# Designing a nanobody against an AlpA family regulator

The target is an AlpA family phage regulatory protein from Neisseriaceae, possibly a single domain of it. Its site combines two helical stretches with neighbouring loops and presents both hydrophobic and charged side chains.

Target sequence: MENISIRMLRLPDVMAVTGLSRAAIYAKNNPKDKARFDADFPQRVQLSANAVAWPSDGLQAWLDKRIAASRKQHQQGAAA

Starting nanobody (VHH): QVQLQESGGGLVQAGGSLRLSCAASGSISSRTLMGWYRQAPGKQRELLASIWIAGLERYADSVKDRFTISRDNAKNTVYLQINSLKPEDTAVYYCNSGNFTNGIVVEDYWGQGTQVTVSS

Modelled complex:
């Protein structure tokens, strides 16, 4: 069972958590941008006509994958 | 560069509680992610809890009802309150801090660890 509260994060919080620019975040959501689209990155949700947000659970999952990959590369390859 | 120092470990009877502290040598207010891990002998290091710069907390299922993470940016310290301890919680507990730049993990720092031993 998971009792994690899901929060809807607005763009400034998504930028702060990921270290990504506004342009990079929107590119990850855009399947027409073949070079930068990222199917693992959470899709934004329309909250109202003029407001979007990203769900925190999807963003946390995306970050966990990147942390795990970074640490496995460090332990297995030791490419300093 | 941030150096991390854990404290608050020790020997405790089952059912007891401890509060672990992770003191940072520099500001943690801008650190994207702070976390607590543990590793028992012969086992893989496991994530217990993390706290993000946006204030989101995440817990492993095995500990979510017993452990609480918090951060005090003014003191540059992250805490892990560990309650209702069981012998299987015996391990070295590590503090971790990471940042992201361009979606890449950078500045991945670890403390030396603090031993928690739970007797029956």
């Amino acid at each position: 069972m998971e009792n994690i509260s899901i929060r809807m994060l607005r763009l400034p919080d998504v930028m702060a958590v990921t270290g990504l620019s506004r342009a990079a975040i929107y590119a990850k959501n855009n399947p027409k941008d073949k070079a930068r689209f990222d199917a693992d990155f959470p899709q934004r949700v329309q909250l109202s006509a003029n407001a979007v947000a990203w769900p925190s659970d999807g963003l946390q999952a995306w970050l966990d994958k990147r942390i795990a990959a970074s640490r496995k590369q460090h332990q297995q390859g030791a490419a300093a | 560069q941030v150096q991390l120092q854990e404290s608050g470990g020790g020997l405790v009877q089952a059912g007891g509680s401890l509060r672990l502290s992770c003191a940072a040598s520099g500001s943690i207010s801008s650190r994207t992610l702070m976390g607590w891990y543990r590793q028992a002998p012969g086992k893989q290091r496991e994530l217990l809890a993390s706290i993000w710069i946006a204030g989101l907390e995440r817990y492993a299922d095995s500990v979510k009802d017993r452990f609480t993470i918090s951060r005090d940016n003014a003191k540059n310290t992250v805490y892990l309150q560990i309650n209702s301890l069981k012998p299987e919680d015996t391990a070295v507990y590590y503090c971790n801090s990471g940042n992201f730049t361009n979606g890449i993990v950078v500045e991945d720092y670890w403390g030396q660890g603090t031993q928690v031993t739970v007797s029956s």

All structures and binding effects here are computed, not measured, and may be mistaken. Residues are numbered sequentially along each chain, without an antibody numbering scheme. Each candidate is made from the best design so far, called the reference, and compared with it. The first reference is the starting nanobody, which has no reliably modelled binding position.

## 1. L56H

L56H, in CDR2, lowers computed binding. Histidine is more polar than leucine, but neither version docks convincingly, so no contact can explain the result. The reference stays.

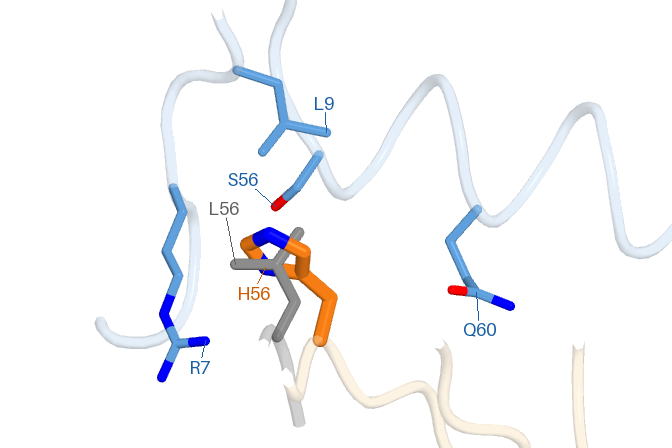
L56H near target Arg7, Leu9, Ser56 and Gln60, with the old side chain gray, the new one orange and target residues blue. Throughout, dashed lines are the polar contacts of just the one model drawn; the text follows the consensus of the predictions, so the two can differ.

## 2. D108K

The CDR3 edit D108K is predicted to be damaging and is dropped. It reverses a charge, but the nanobody's placement remains too uncertain to show why that matters.

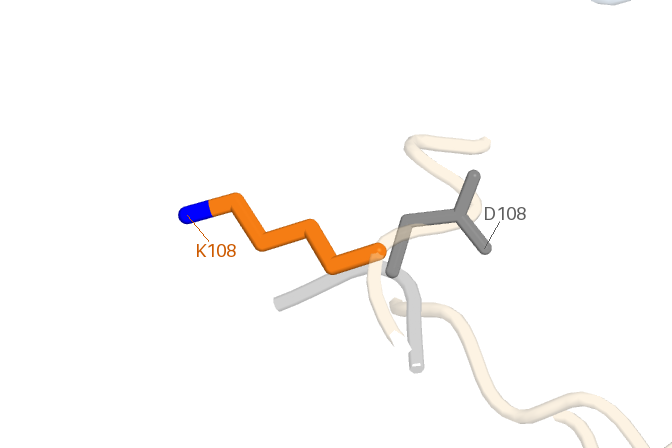
D108K, with the old binder laid onto the new pose and no target residue close enough to draw.

## 3. F100K/V105W/D108N

With F100K/V105W/D108N, computed binding goes down. CDR3 becomes more positive and carries its aromatic ring elsewhere, yet there is still no dependable complex to interpret. None of the edits is kept.

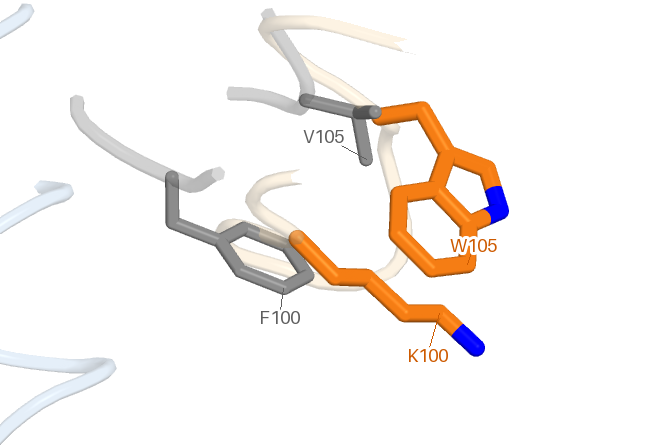
F100K and V105W, with the old binder overlaid on the new pose and no target residue within drawing range.

## 4. G103R/I104Q

G103R/I104Q makes the modelled interface deteriorate. Two long polar side chains enter CDR3 without settling the nanobody on the target, so the cause is unclear. The starting design remains the reference.

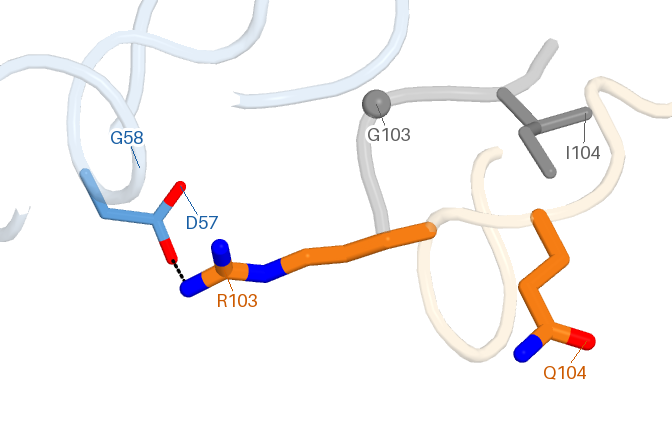
G103R/I104Q near target Asp57 and Gly58, with the old binder laid onto the new pose.

## 5. F100M/I104E

With F100M/I104E, computed binding goes up sharply, and a well-defined complex appears. In CDR3, Met100 packs against target Val17, Thr18 and Ile67, while Glu104 forms a salt bridge with target Arg66. A flexible hydrophobic chain and an acid plausibly suit this nonpolar patch with its basic edge, although their contributions cannot be separated. This candidate becomes the reference.

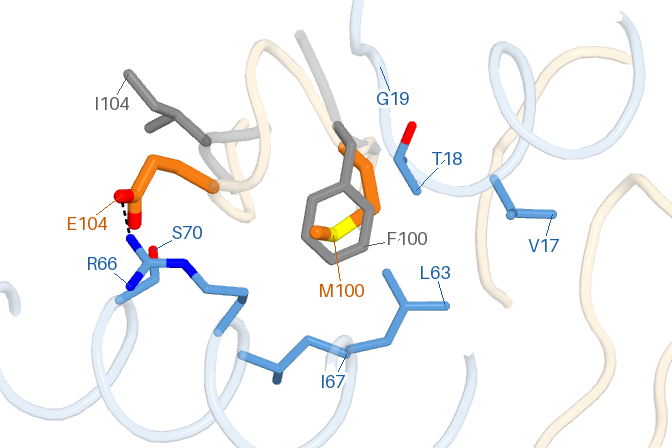
F100M/I104E among target Val17, Thr18, Leu63, Arg66 and Ile67.

## 6. G55R/L56I/G103Y

G55R/L56I/G103Y is predicted to be very damaging. In the reference, CDR2 Gly55 grazes target Arg7, and Leu56 rests on target Arg7 and Gln60. The backbone of CDR3 Gly103 hydrogen-bonds to target Thr18 and Arg66. The candidate no longer docks reliably, perhaps because large side chains crowd both glycine positions, and it is discarded.

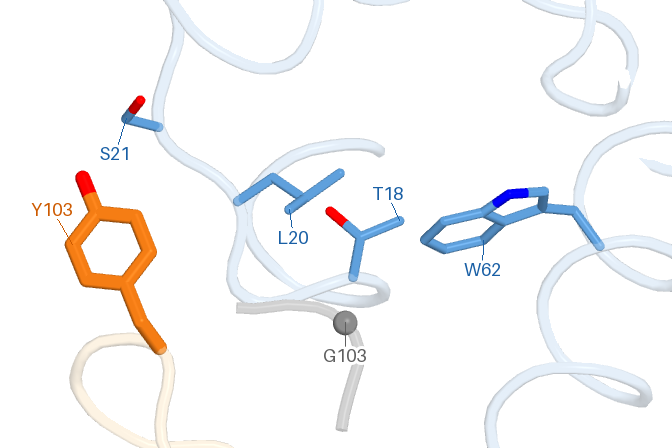
G103Y beside target Thr18, Leu20, Ser21 and Trp62, with the variant laid onto the earlier design's pose.

## 7. M100L

After M100L, the modelled interface deteriorates. Methionine packs against target Val17, Thr18 and Ile67, whereas leucine only brushes target Val17, Thr18, Gly19 and Leu63. Both are hydrophobic, so methionine's longer, unbranched shape probably fits better. Met100 stays.

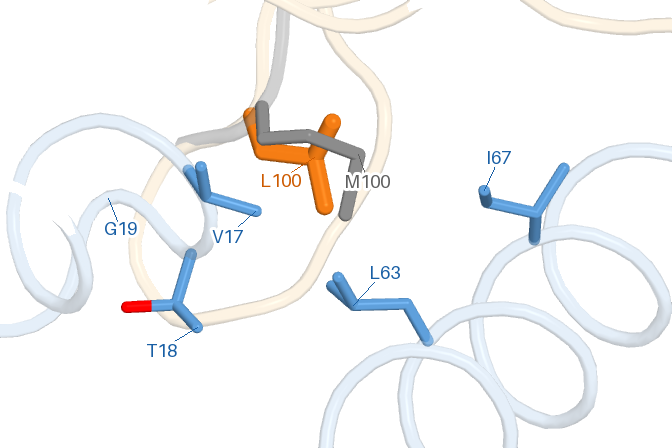
M100L with target Val17, Thr18, Gly19, Leu63 and Ile67.

## 8. T32S/I53P/R58N

Computed binding falls steeply with T32S/I53P/R58N. In the reference, CDR1 Thr32 leans on target Val17, CDR2 Ile53 covers target Ala16 and Val17, and CDR2 Arg58 pairs with target Asp64. The edits trim nonpolar surface, constrain the backbone and remove a charge. Any of these could explain why the candidate has no stable placement, and all are rejected.

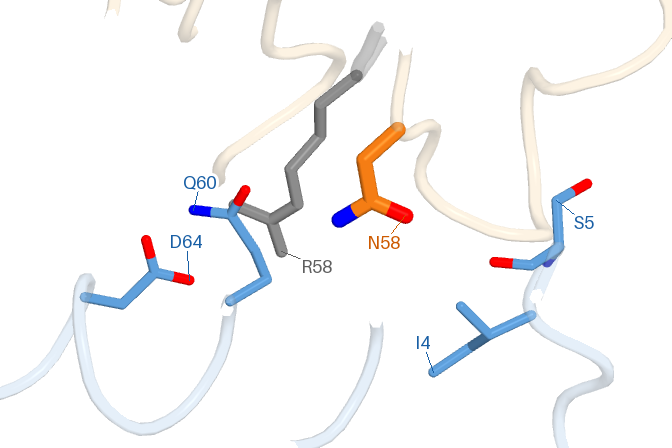
R58N near target Ile4, Ser5, Gln60 and Asp64.

## 9. G98F/T101R/V105L

The CDR3 combination G98F/T101R/V105L is predicted to be advantageous. Gly98 has no consistent contact, but Phe98 packs on target Ile67. Leu105 lies against target Ile67 and Ser70, where valine offers a backbone hydrogen bond to Ser70. Arg101, like threonine, only skims target Thr18 and Gly19.

Elsewhere, binder Arg31 reaches target Ala16 and the Met15 backbone, Trp52 trades target Ile67 for Leu59, and binder Thr32 and Ile53 leave target Val17. Better burial of Ile67 by CDR3 may explain the gain, though no edit is isolated. All three enter the reference.

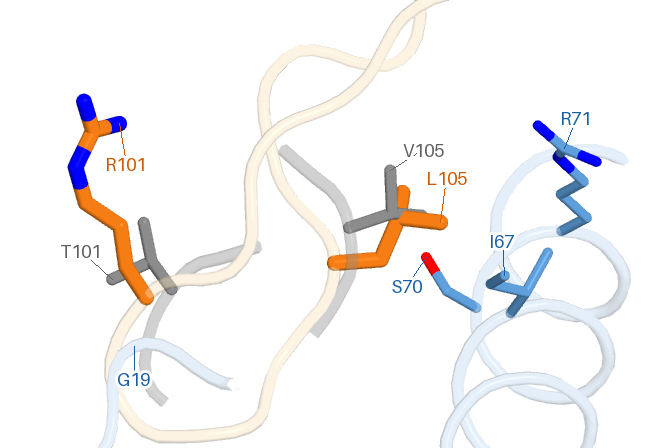
V105L and T101R with target Gly19, Ile67, Ser70 and Arg71.

## 10. L56Y/L105I/D108T

Under L56Y/L105I/D108T, the modelled interface deteriorates badly. Tyr56 keeps leucine's contacts with target Arg7 and Leu9 but loses target Ser56, while Ile105 still covers target Ile67 and Ser70. Thr108 cannot replace the salt bridge from Asp108 to target Arg71, a likely contributor to the decline. Binder Met100 also slips off target Val17. The reference is unchanged.

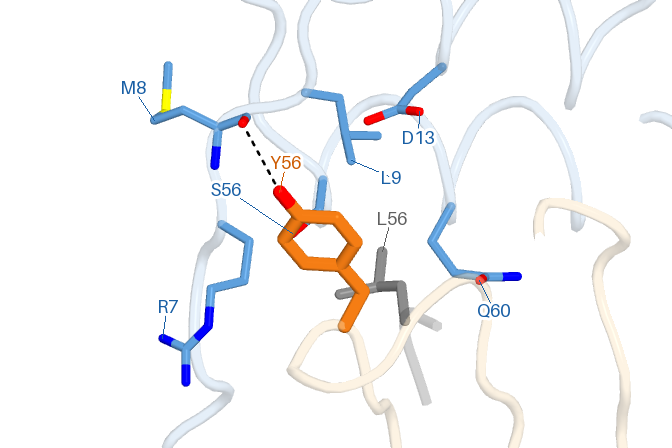
L56Y beside target Arg7, Leu9, Asp13, Ser56 and Gln60.

## 11. F98R/N102A

F98R/N102A sends computed binding far down. Ala102 preserves asparagine's backbone hydrogen bond with target Gly19. Arg98, however, gives up the packing on target Ile67 and brings a positive charge near target Arg71, which also loses its hydrogen bond to binder Asn96. Repulsion and lost packing are plausible causes. Neither edit is kept.

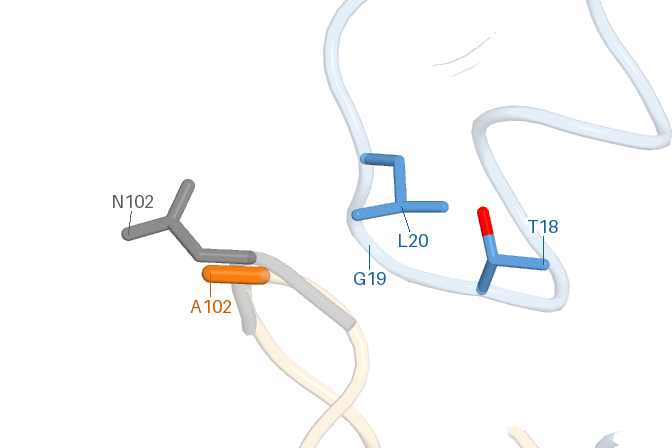
N102A next to target Thr18, Gly19 and Leu20.

## 12. R58I/F98D

The pair R58I/F98D is predicted to be severely damaging. Ile58 retains contact with target Gln60 but forfeits the salt bridge to target Asp64. Asp98 gains a salt bridge to target Arg71 at the expense of packing on target Ile67. The new ion pair apparently cannot offset these and other losses, so the reference stands.

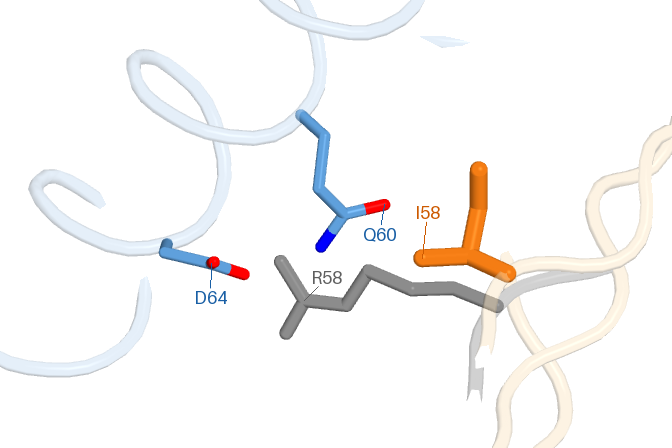
R58I facing target Gln60 and Asp64.

## 13. E57Q/D108F

Computed binding drops heavily with E57Q/D108F. CDR2 position 57 stays peripheral, brushing target Gln60 instead of Ile4. Phe108 packs on target His74 in place of aspartate's salt bridge with target Arg71. The nanobody shifts, and its framework Tyr37 also loses a hydrogen bond to Arg71. That arginine may help hold the orientation. The candidate is set aside.

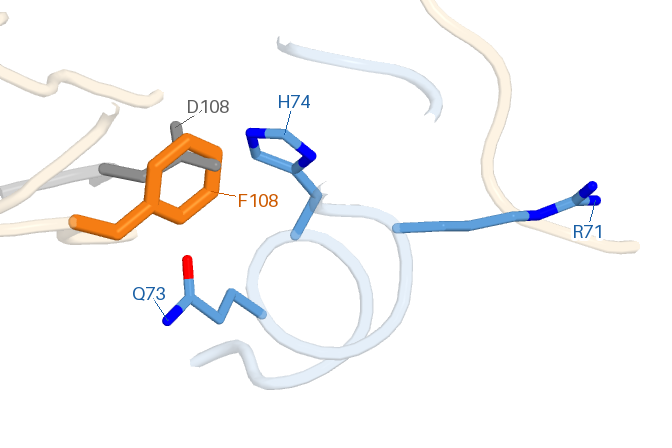
D108F near target Arg71, Gln73 and His74.

## 14. L33A

With L33A, in CDR1, the modelled interface improves. Leucine only grazes target Val17, and alanine makes no lasting contact. Around it, binder Thr32 and Ile53 return to Val17, and Trp52 moves from target Leu59 back to Ile67, while binder Arg31 releases target Met15 and Ala16. The smaller side chain probably lets its neighbours settle onto the hydrophobic patch. Ala33 joins the reference.

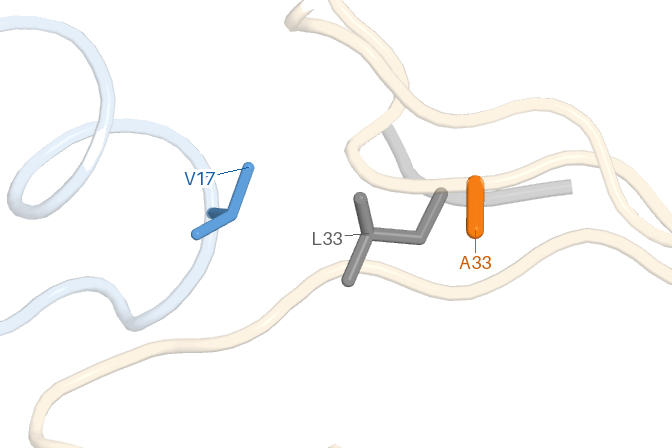
L33A beside target Val17.

## 15. G103D

G103D lowers computed binding. Aspartate keeps glycine's backbone hydrogen bonds to target Thr18 and Arg66, adds packing on target Leu20 and Trp62, and forms salt bridges with target Lys28 and Arg66. These contacts do not explain the decline. Loop strain or the cost of stripping water from the acid might outweigh them. Gly103 is retained.

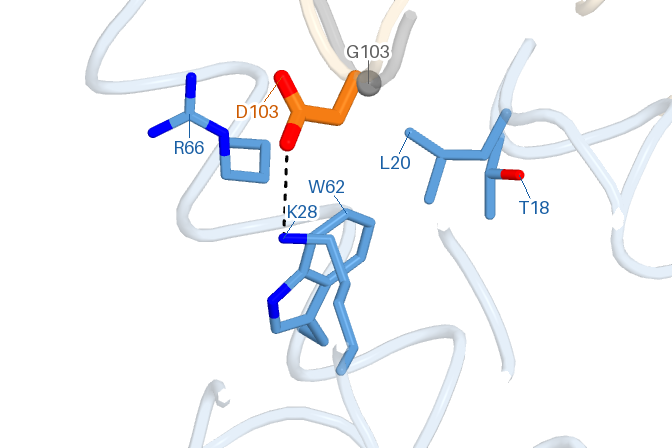
G103D among target Thr18, Leu20, Lys28, Trp62 and Arg66.

## 16. R101K/E104D

R101K/E104D is predicted to be tolerated, with essentially no change. Lys101 skims target Thr18 and Gly19 as arginine does, and Asp104 maintains the salt bridge to target Arg66. Both edits conserve charge, and exact side-chain length appears to matter little here. With no clear gain, the reference stays.

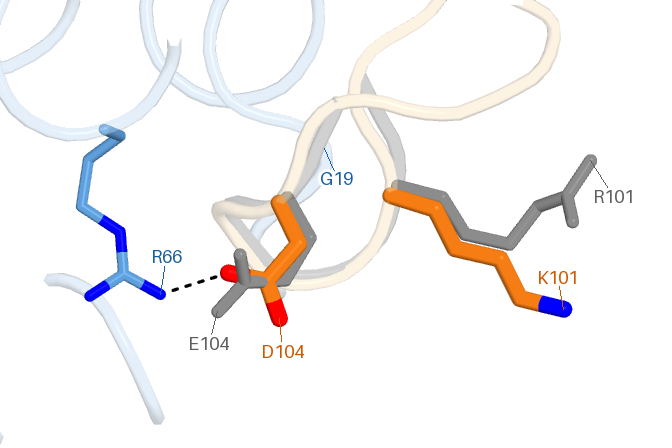
R101K/E104D with target Gly19 and Arg66.

## 17. T32F/W52V/F98Q

For T32F/W52V/F98Q, the modelled interface deteriorates greatly. Phe32 loses threonine's contact with target Val17. In CDR2, Trp52 spans target Val17, Leu63 and Ile67, but valine reaches only Val17. Gln98 exchanges packing on Ile67 for a hydrogen bond to target Arg71, and binder Ile53 and Leu56 lose contacts too. Uncovering the hydrophobic patch is the likely cost. The edits are discarded.

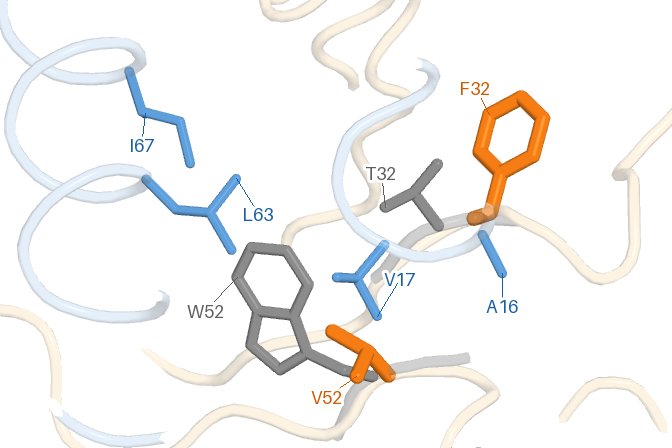
W52V and T32F near target Ala16, Val17, Leu63 and Ile67.

## 18. T32L/G103P

T32L/G103P is predicted to be highly damaging, leaving no trustworthy docking position. The reference uses Thr32 against target Val17 and the Gly103 backbone against target Thr18 and Arg66. Proline restricts the backbone and has no amide hydrogen to donate, which could disrupt that pairing, though Leu32 may contribute. Neither is carried forward.

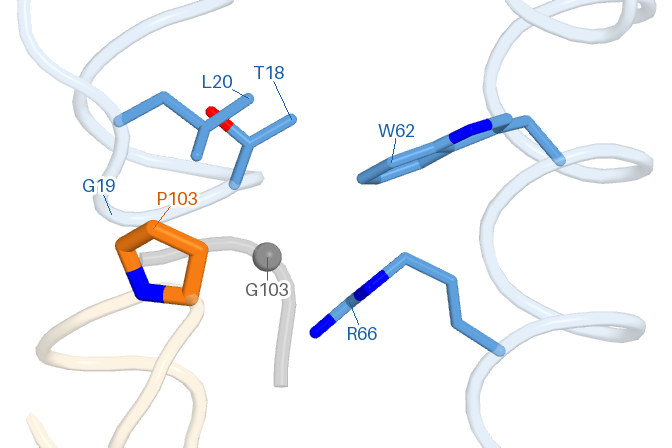
G103P beside target Thr18, Gly19, Leu20, Trp62 and Arg66.

## 19. T32I/I53T/R101Y

With T32I/I53T/R101Y, computed binding goes down. Ile32 adds target Ala16 to the existing Val17 contact, while Thr53 loses Ala16 and keeps Val17. Tyr101 remains as loosely engaged with target Thr18 and Gly19 as arginine. The contacts largely change hands and offer no clear explanation. The reference holds.

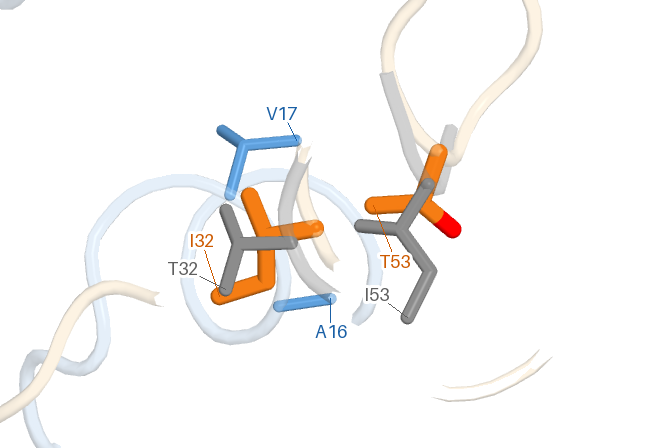
I53T and T32I against target Ala16 and Val17.

## The resulting design

Candidate 14 is the best overall, carrying L33A/G98F/M100 in effect with the rest of its inherited CDR3; relative to the start, its edits are L33A/G98F/F100M/T101R/I104E/V105L. Its computed binding is far above that of the starting nanobody, and its interface is modelled with confidence.

Final sequence: QVQLQESGGGLVQAGGSLRLSCAASGSISSRTAMGWYRQAPGKQRELLASIWIAGLERYADSVKDRFTISRDNAKNTVYLQINSLKPEDTAVYYCNSFNMRNGELVEDYWGQGTQVTVSS

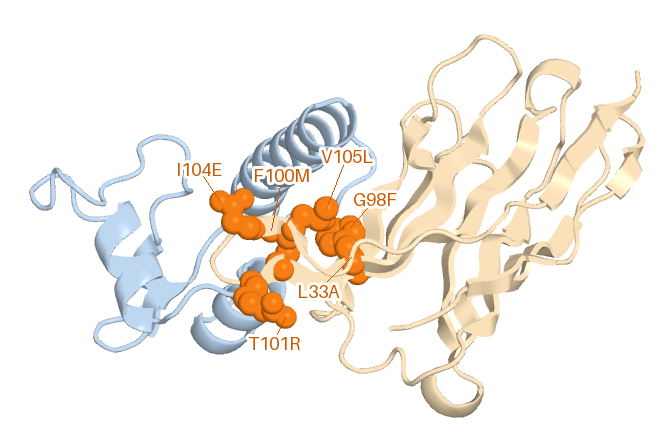
The whole final complex, with the target pale blue, the binder pale orange and side chains that differ from the start as orange spheres.

## What this target wants from a binder

The predictions favor hydrophobic cover over target Ala16, Val17, Leu63 and Ile67. The binder supplies large aromatics at Trp52 and Phe98, a flexible chain at Met100, and further packing from Thr32, Ile53 and Leu105. A small residue at binder position 33 seems to make room for this arrangement.

Around that core, they favor complementary charges: glutamate or aspartate at binder position 104 for target Arg66, Asp108 for target Arg71, and Arg58 for target Asp64. Binder Tyr37, Asn96 and Trp110 also engage Arg71. Backbone hydrogen bonds join binder Asn102 and Gly103 to target Gly19 and Thr18, and binder Ala54 and Gly55 to target Arg7, against which binder Leu56 packs.

The models argue against leucine at binder position 100 and against replacing Gly103, even when contacts are added. Polar residues at 98, removal of the charges at 58 or 108, and shrinking Trp52 are also best avoided, although much of that evidence comes from combined edits.